# Recognizing the Active-Site Face of Thioredoxin with a Minibinder

The surface around the active site of thioredoxin poses a problem of mixed chemistry. An exposed tryptophan, prolines and alanines offer nonpolar surface, but they lie among charged and polar side chains that are well solvated by water. A binder must cover the former while accommodating the latter, across several loops and helices. The target here is a thioredoxin from Pseudomonadota, and the binder is a 73-residue minibinder.

Target sequence: MSEHNAVKTVSDASFESDVLQASQPVLLDFWAQWCAPCKQIAPILEELAQTYQGVQIAKINVEQHPATAARFGVRGIPTLILFKNGAVVEQIVGAPSKAKLEAFLEQHLSL

Starting binder sequence: SPFYFESDLSEEERDAFIARLYKAEFEYYEELLEEVKNSDDFDEELLKEIEEEEEEFLKHYERWMRRVRRRMR

Co-folded model of the target and the binder:
């Protein structure tokens, strides 16, 4: 089956089904349009979504959908949170390099 | 229950959360501009780029503030 490899858009309404009930790990990017570092990592996340089959990469706009960010205590953006089996595994605050993101995914995707 | 309060889950709490994110971004620019101005190899083009990004950020903040103000009446 061909994968939909783009970064998936999540809302407060879809978070439970798209992230907590997902069958694969989800790396969720908390972002806003006015956030320059968020825009720096966006193309990296699109590239990683094409590369890594064992994770769904997703994004949620915190200005449009603030409830999820508030629920998980996001205090700065970008913040990336890895969910596995409905639970937080780890997070990265700030805009990591592509290499750091690759190492992070490889560490947590148990292949 | 006797009735439903929309403000329990409230727009005010969402506005406060968004305000906290804007405050963090103001602090990010404050720290970044100080770092660039204090750099041993001061880079005027980098400073200009950061100031332009800050100006764009401020436009978003002002639009958001207007929306909040309209709701508060």
């Amino acid at each position: 089956m061909s994968e939909h490899n783009a970064v998936k858009t999540v809302s407060d309404a879809s978070f439970e089904s798209d992230v907590l009930q997902a069958s694969q790990p989800v790396l969720l990017d908390f972002w806003a349009q006015w956030c320059a570092p968020c825009k720096q990592i966006a193309p990296i996340l699109e590239e990683l979504a094409q590369t890594y089959q064992g994770v769904q990469i997703a994004k949620i706009n915190v200005e449009q959908h603030p409830a999820t960010a508030a629920r998980f205590g996001v205090r700065g953006i970008p913040t990336l949170i890895l969910f596995k089996n409905g639970a937080v595994v780890e997070q990265i605050v700030g805009a990591p390099s592509k290499a750091k993101l690759e190492a992070f995914l490889e560490q947590h995707l148990s292949l | 229950s006797p009735f439903y309060f929309e403000s329990d889950l409230s727009e005010e709490e969402r506005d406060a959360f968004i305000a906290r994110l804007y405050k963090a971004e103001f602090e990010y620019y404050e720290e970044l501009l100080e770092e660039v101005k204090n750099s041993d190899d001061f880079d005027e083009e980098l400073l200009k780029e950061i100031e332009e990004e800050e100006e764009e950020f401020l436009k978003h903040y002002e639009r958001w503030m207007r929306r909040v103000r309209r709701r508060m009446r």

Every structure and binding outcome described here comes from computation, and none from measurement. Each variant is made from the best design so far, called the template, and is compared with it. Replacements always refer to binder residues.

## 1. Y29->F/R73->Q

Y29->F/R73->Q is predicted to render the binder more potent at binding the target. The starting design cannot be placed reliably on thioredoxin, whereas this variant adopts a defined pose. F29, in the binder's first helix, rests against target A36, while the terminal Q73 makes no lasting contact.

Removing the tyrosine hydroxyl may suit the ring to a small nonpolar neighbor, but the effects of the two replacements cannot be separated. Both enter the template.

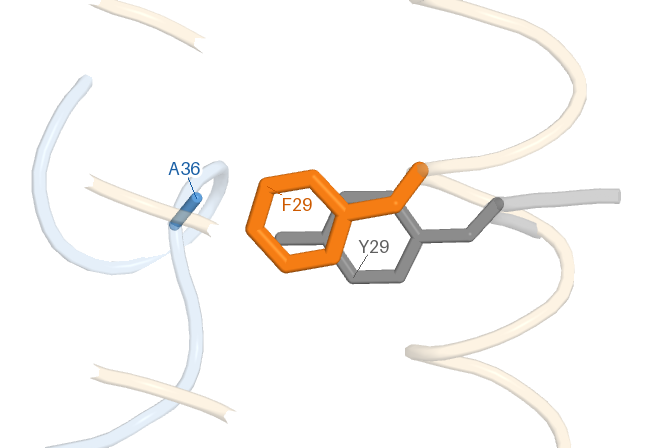
Y29->F beside target A36, with the old side chain in gray, the new one in orange and the target residue in blue. Dashes in these pictures mark polar contacts in a single prediction; only those that persist from model to model count as bonds in the text.

## 2. E25->T/E53->L

If the template is edited by E25->T/E53->L, it is expected to bind much less strongly. In the template, E25 of the first helix lies against target W34 and C35 and hydrogen-bonds to the backbone of target A36. E53, in the second helix, forms a salt bridge with target K39.

The variant has no dependable pose. Threonine is probably too short to reach the backbone, and leucine cannot form an ion pair, so either loss could be responsible. Both glutamates stay.

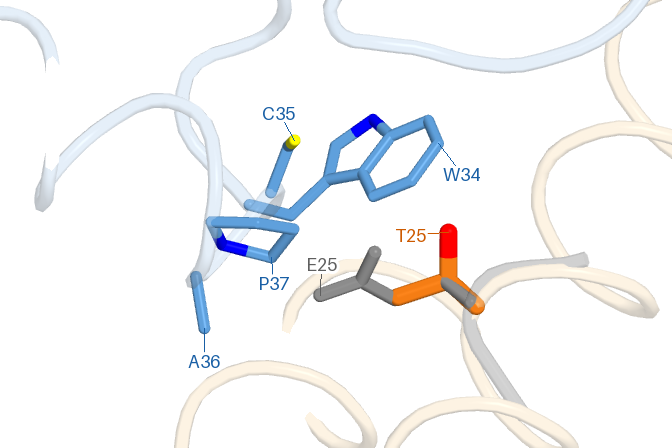
E25->T, with the variant laid onto the template's pose beside target W34, C35, A36 and P37.

## 3. F5->Y/L21->D/Y28->R

Consider F5->Y/L21->D/Y28->R, which greatly worsens predicted binding. The template's L21, in the first helix, sits among target W34, V62, R75 and G76. Further along, binder Y28 covers target P37 and hydrogen-bonds to target Q40, while the binder's loop residue F5 only grazes target R71.

No convincing complex remains. A likely cause is the cost of pulling a charged aspartate out of water into a leucine's place, although losing the ring at position 28 may also matter. The template is unchanged.

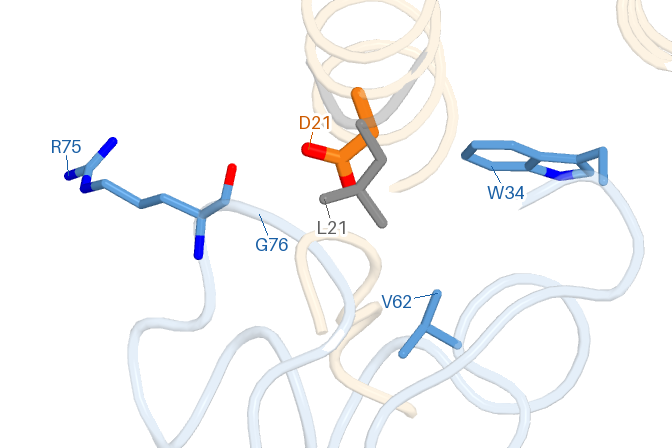
L21->D, with the variant superimposed on the template's pose among target W34, V62, R75 and G76.

## 4. E6->Y

Following E6->Y, the binder is predicted to bind about as strongly as before. The glutamate, in the binder's opening loop, has no persistent partner, whereas the tyrosine leans on target R71. An added contact need not bring a net gain, perhaps because holding a loop side chain in place has its own cost. The replacement is not adopted.

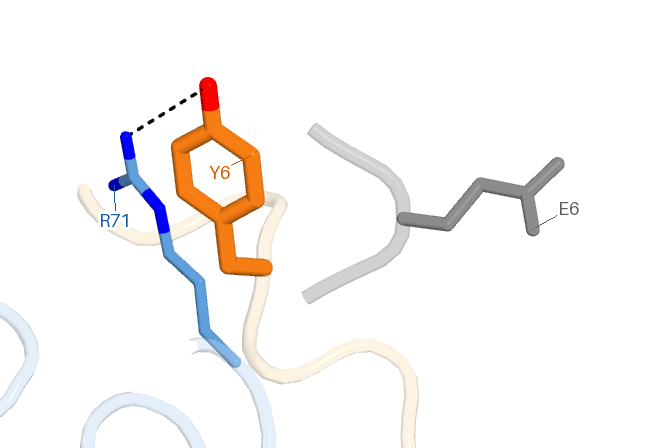
E6->Y near target R71, with the old binder laid onto the new pose.

## 5. R20->M

R20->M makes the binder more potent in the prediction. R20, in the first helix, holds its positive charge close to that of target R75. Methionine instead packs against this target arginine.

The gain plausibly comes from removing repulsion and supplying a flexible, neutral chain that can lie along an arginine. It appears even though the contact between binder F29 and target A36 drops out. M20 is carried forward.

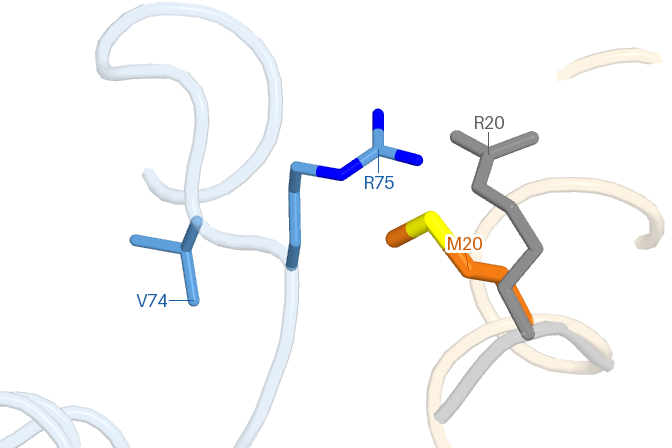
R20->M beside target V74 and R75.

## 6. Y22->M

Edited by Y22->M, the binder is expected to bind about as strongly as the template. Y22, in the first helix, both touches and hydrogen-bonds to target W34 and E63. Methionine keeps only the packing with W34, and elsewhere binder F29 regains target A36.

The tyrosine's hydrogen bonds may be worth little more than the bonds to water that they displace, or the recovered contact may offset their loss. The template keeps Y22.

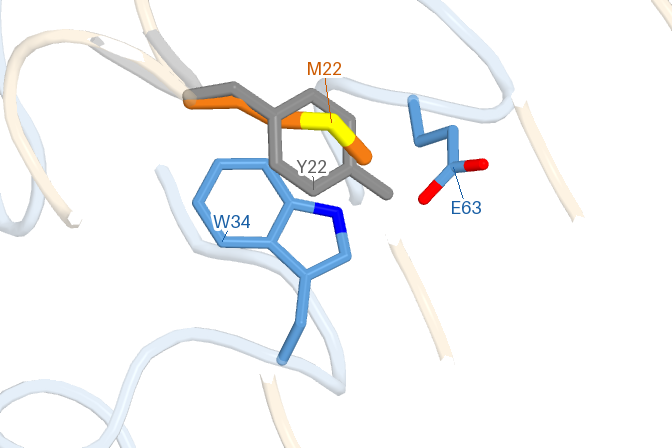
Y22->M next to target W34 and E63.

## 7. L9->F/R14->Y/F17->W

Consider L9->F/R14->Y/F17->W, which sharply weakens modelled binding. All three original residues gather around target P66. From the binder's loop, L9 also reaches target A67, and in the first helix R14 is joined by F17, which extends to target A69, A70 and V74.

With bulkier rings at all three positions, the binder has no settled placement. Crowding against this target helix is a reasonable inference, though no single replacement can be blamed. None is kept.

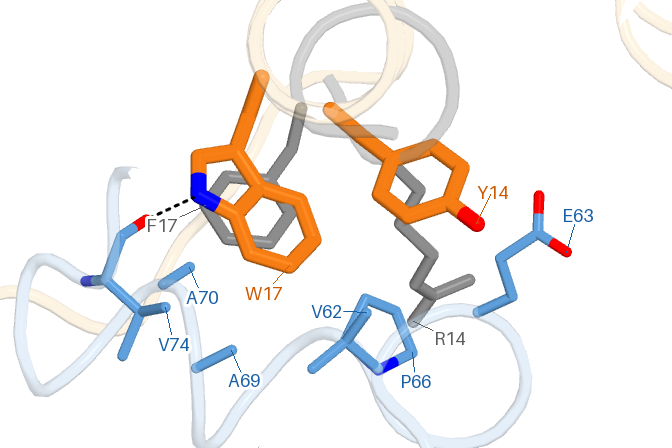
F17->W and R14->Y with target V62, E63, P66, A69, A70 and V74.

## 8. H60->Y

Following H60->Y, the binder is computed to bind more strongly. Position 60 lies in the second helix, and both histidine and tyrosine rest on target Q33 and W34. Since the partners are the same, the contacts alone do not explain the gain. The larger ring may cover the exposed tryptophan and its neighboring glutamine more fully. Y60 joins the template.

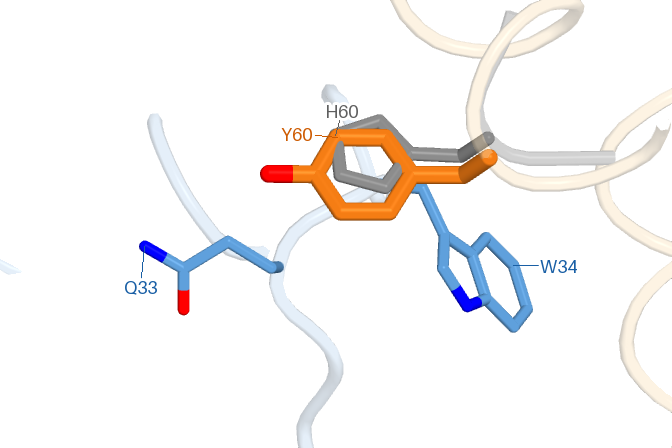
H60->Y against target Q33 and W34.

## 9. E6->Y

On the template that now carries M20 and Y60, E6->Y renders the binder neither more nor less potent in the prediction. Here the glutamate just brushes target A67, and the tyrosine finds no stable partner. Its earlier contact with target R71 does not recur, which suggests that this loop position has no fixed seat. E6 remains.

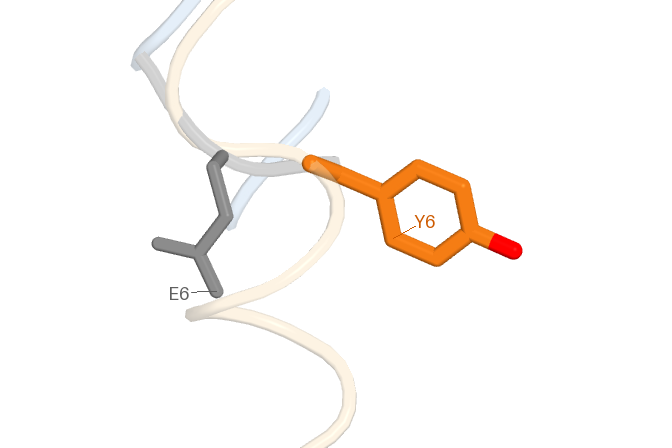
E6->Y, with no target residue near enough to be drawn.

## 10. F29->I/Y60->T

If the template receives F29->I/Y60->T, it is predicted to bind far less strongly. In this template, binder F29 again meets target A36, and binder Y60 covers target Q33 and W34. The variant cannot be positioned with confidence.

Both replacements exchange a flat ring for a shorter, beta-branched side chain. That probably reduces reach, and threonine is also a relatively poor helix former. Their separate effects are unknown, and both rings are retained.

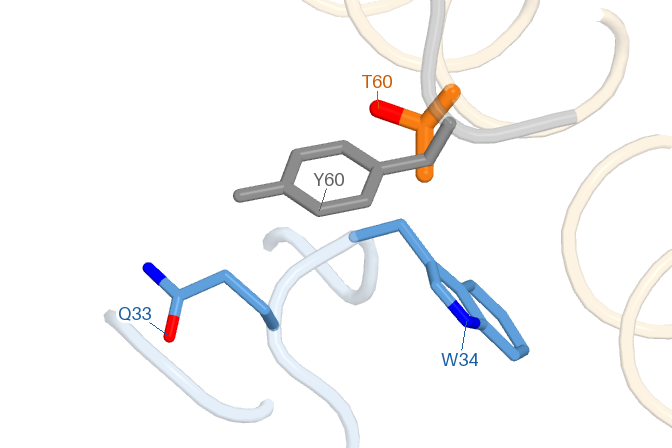
Y60->T beside target Q33 and W34.

## 11. K23->F

Consider K23->F, which leaves predicted binding essentially alone. Although position 23 belongs to the first helix, neither lysine nor phenylalanine engages the target consistently. Successive helical residues point in different directions, and a nonpolar ring presumably adds little where there is nothing for it to cover. The template keeps K23.

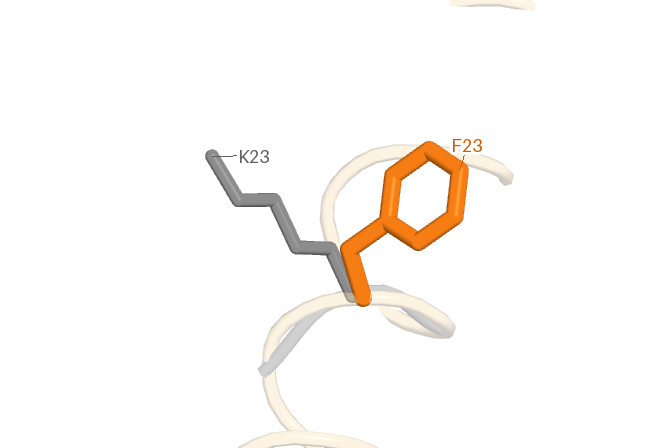
K23->F, with no target residue within drawing range.

## 12. Y22->K

Following Y22->K, the binder is expected to bind much more weakly. Lysine still touches target W34 and forms a salt bridge with target E63, but the tyrosine's hydrogen bonds to both are gone. Binder R67 also loses its own salt bridge to E63, so one ion pair merely replaces another.

Methionine gives up the same hydrogen bonds without harm, so their loss is an unlikely explanation by itself. More plausibly, a positive charge here is costly to desolvate and competes with binder R67. The variant is set aside.

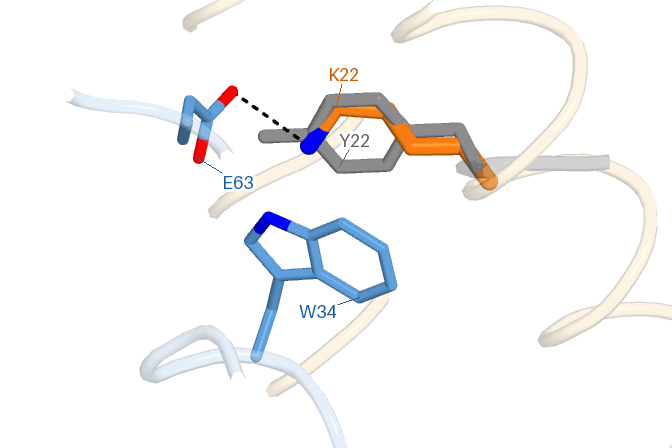
Y22->K with target W34 and E63.

## 13. E6->Y/F17->L/Y22->M

E6->Y/F17->L/Y22->M renders the binder more potent, as modelled. In the loop, Y6 now lies against target D12, where the glutamate only skimmed target A67. In the first helix, L17 keeps target P66 but gives up target A69, A70 and V74. Binder M22 keeps its packing with target W34, losing the hydrogen bonds and the contact with target E63.

These contacts do not readily explain an improvement. E6->Y and Y22->M are each neutral alone on earlier or present templates, but F17->L is never tested alone, so the gain belongs to the combination. All three are carried forward.

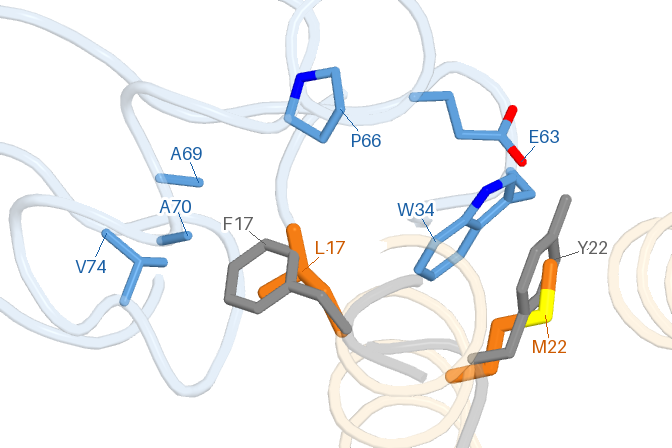
F17->L and Y22->M with target W34, E63, P66, A69, A70 and V74.

## 14. L17->A/E25->W/Y60->W

Edited by L17->A/E25->W/Y60->W, the binder is predicted to bind far less strongly, and its pose becomes uncertain. Alanine offers less surface to target P66 than leucine does. Tryptophan at binder position 25 puts a large ring where glutamate fits against target W34 and C35, and it lacks the carboxylate suited to the backbone of target A36.

The other new tryptophan may fit target Q33 and W34 less well than tyrosine. Any of these changes could contribute, and the template stands.

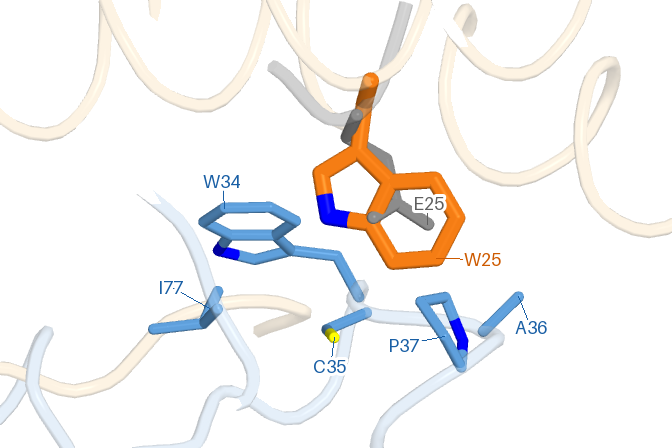
E25->W, with the variant laid onto the template's pose near target W34, C35, A36, P37 and I77.

## 15. Y28->V/Y60->A

Consider Y28->V/Y60->A, which greatly reduces computed binding. The variant still has a pose, so the losses can be traced. V28 no longer engages the target, giving up the tyrosine's packing with target P37 and its hydrogen bond to target Q40. Binder A60 keeps target W34 but loses target Q33, and binder F29 parts from target A36.

The small side chains appear unable to span the distances that the tyrosines bridge, though the share of each is unresolved. Neither is adopted.

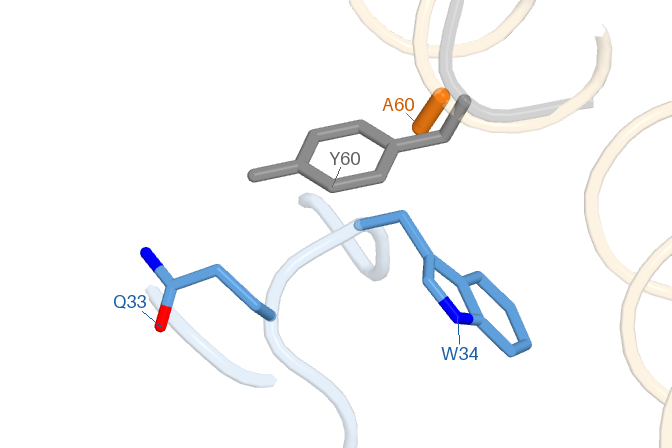
Y60->A near target Q33 and W34.

## 16. P2->L/Y6->R/F57->M

Following P2->L/Y6->R/F57->M, the binder is predicted to bind much more weakly, with no reliable arrangement on the target. In the template's loop, P2 has no regular partner and Y6 meets target D12. In its second helix, F57 lies against target W34.

Losing an aromatic neighbor of that tryptophan is one plausible cause, and altering the loop's shape or charge is another. Any attraction between the new arginine and target D12 is evidently insufficient. The template is retained.

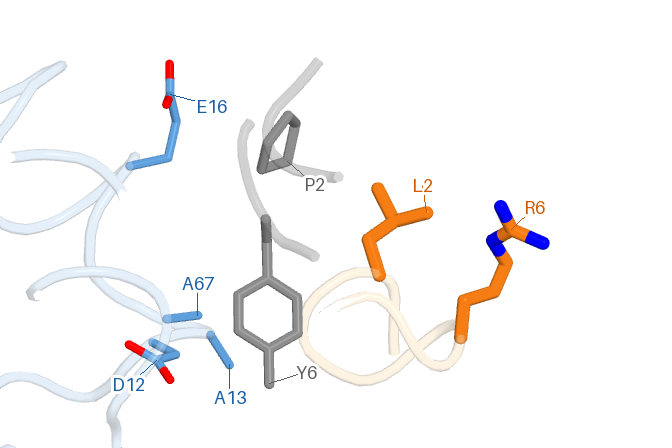
Y6->R and P2->L, with the variant superimposed on the template's pose near target D12, A13, E16 and A67.

## 17. F5->W/L17->A/L21->M

F5->W/L17->A/L21->M is expected to render the binder far less potent. The template's F5 rests on target R71, its L17 on target P66, and its L21 among target W34, V62, V74, R75 and G76. The variant yields no well-defined complex.

All three new side chains are nonpolar, which suggests that size and shape matter as well as hydrophobicity. L17->A also occurs in variant 14, but it is isolated in neither case. These replacements are not kept.

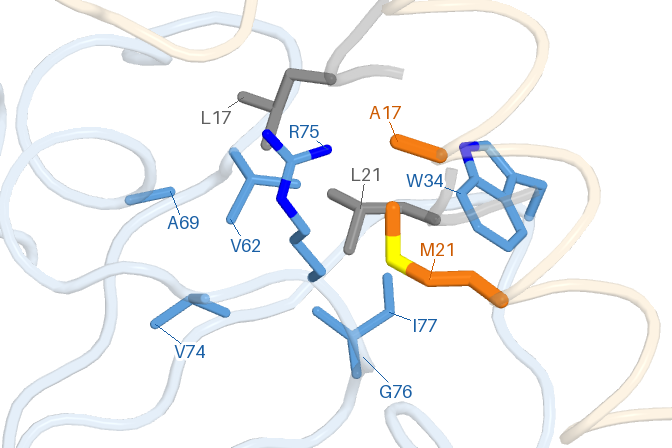
L21->M and L17->A with target W34, V62, A69, V74, R75, G76 and I77.

## What the target asks of a binder

The best design is variant 13, which carries E6->Y/F17->L/R20->M/Y22->M/Y29->F/H60->Y/R73->Q relative to the start. It is predicted to bind far better than the starting design, through a confidently modelled interface.

Final binder sequence: SPFYFYSDLSEEERDALIAMLMKAEFEYFEELLEEVKNSDDFDEELLKEIEEEEEEFLKYYERWMRRVRRRMQ

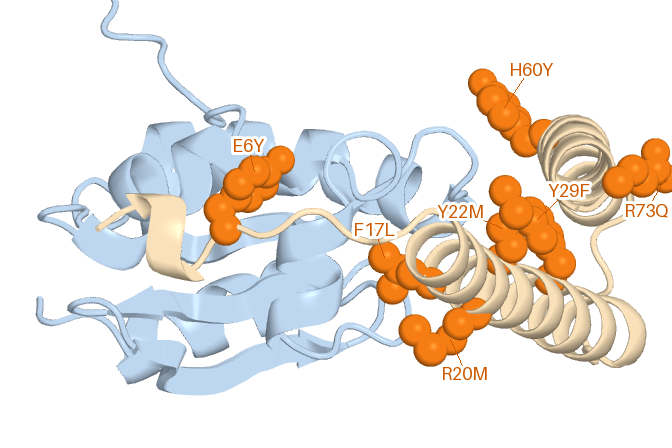
The whole final complex, with the target in pale blue, the binder in pale orange and the side chains that differ from the start as orange spheres.

The predictions favor a binder that surrounds target W34 with nonpolar and aromatic side chains, here L21, M22, F57 and Y60. Beside this cluster, binder E25 hydrogen-bonds to the backbone of target A36, and binder F29 covers the same alanine. Binder Y28 pairs packing against target P37 with a hydrogen bond to target Q40, and binder E56 supplies a negative charge for target K39. At the other end, binder L9, R14 and L17 enclose target P66, while binder F5, Y6 and I18 meet target R71, D12 and E63, respectively.

Single replacements give the firmest preferences: methionine over arginine at binder position 20, tyrosine over histidine at 60, and tyrosine or methionine over lysine at 22. Combined replacements suggest, less certainly, keeping leucine at 21, glutamate at 25, aromatic rings at 28, 29 and 57, and a medium-sized nonpolar residue at 17.

The predictions disfavor positive charge beside target R75, new charges in the cluster around target W34, smaller side chains in place of the tyrosines at binder positions 28 and 60, and added bulk all around target P66. Adding a ring at binder position 6 or 23 brings no predicted gain by itself.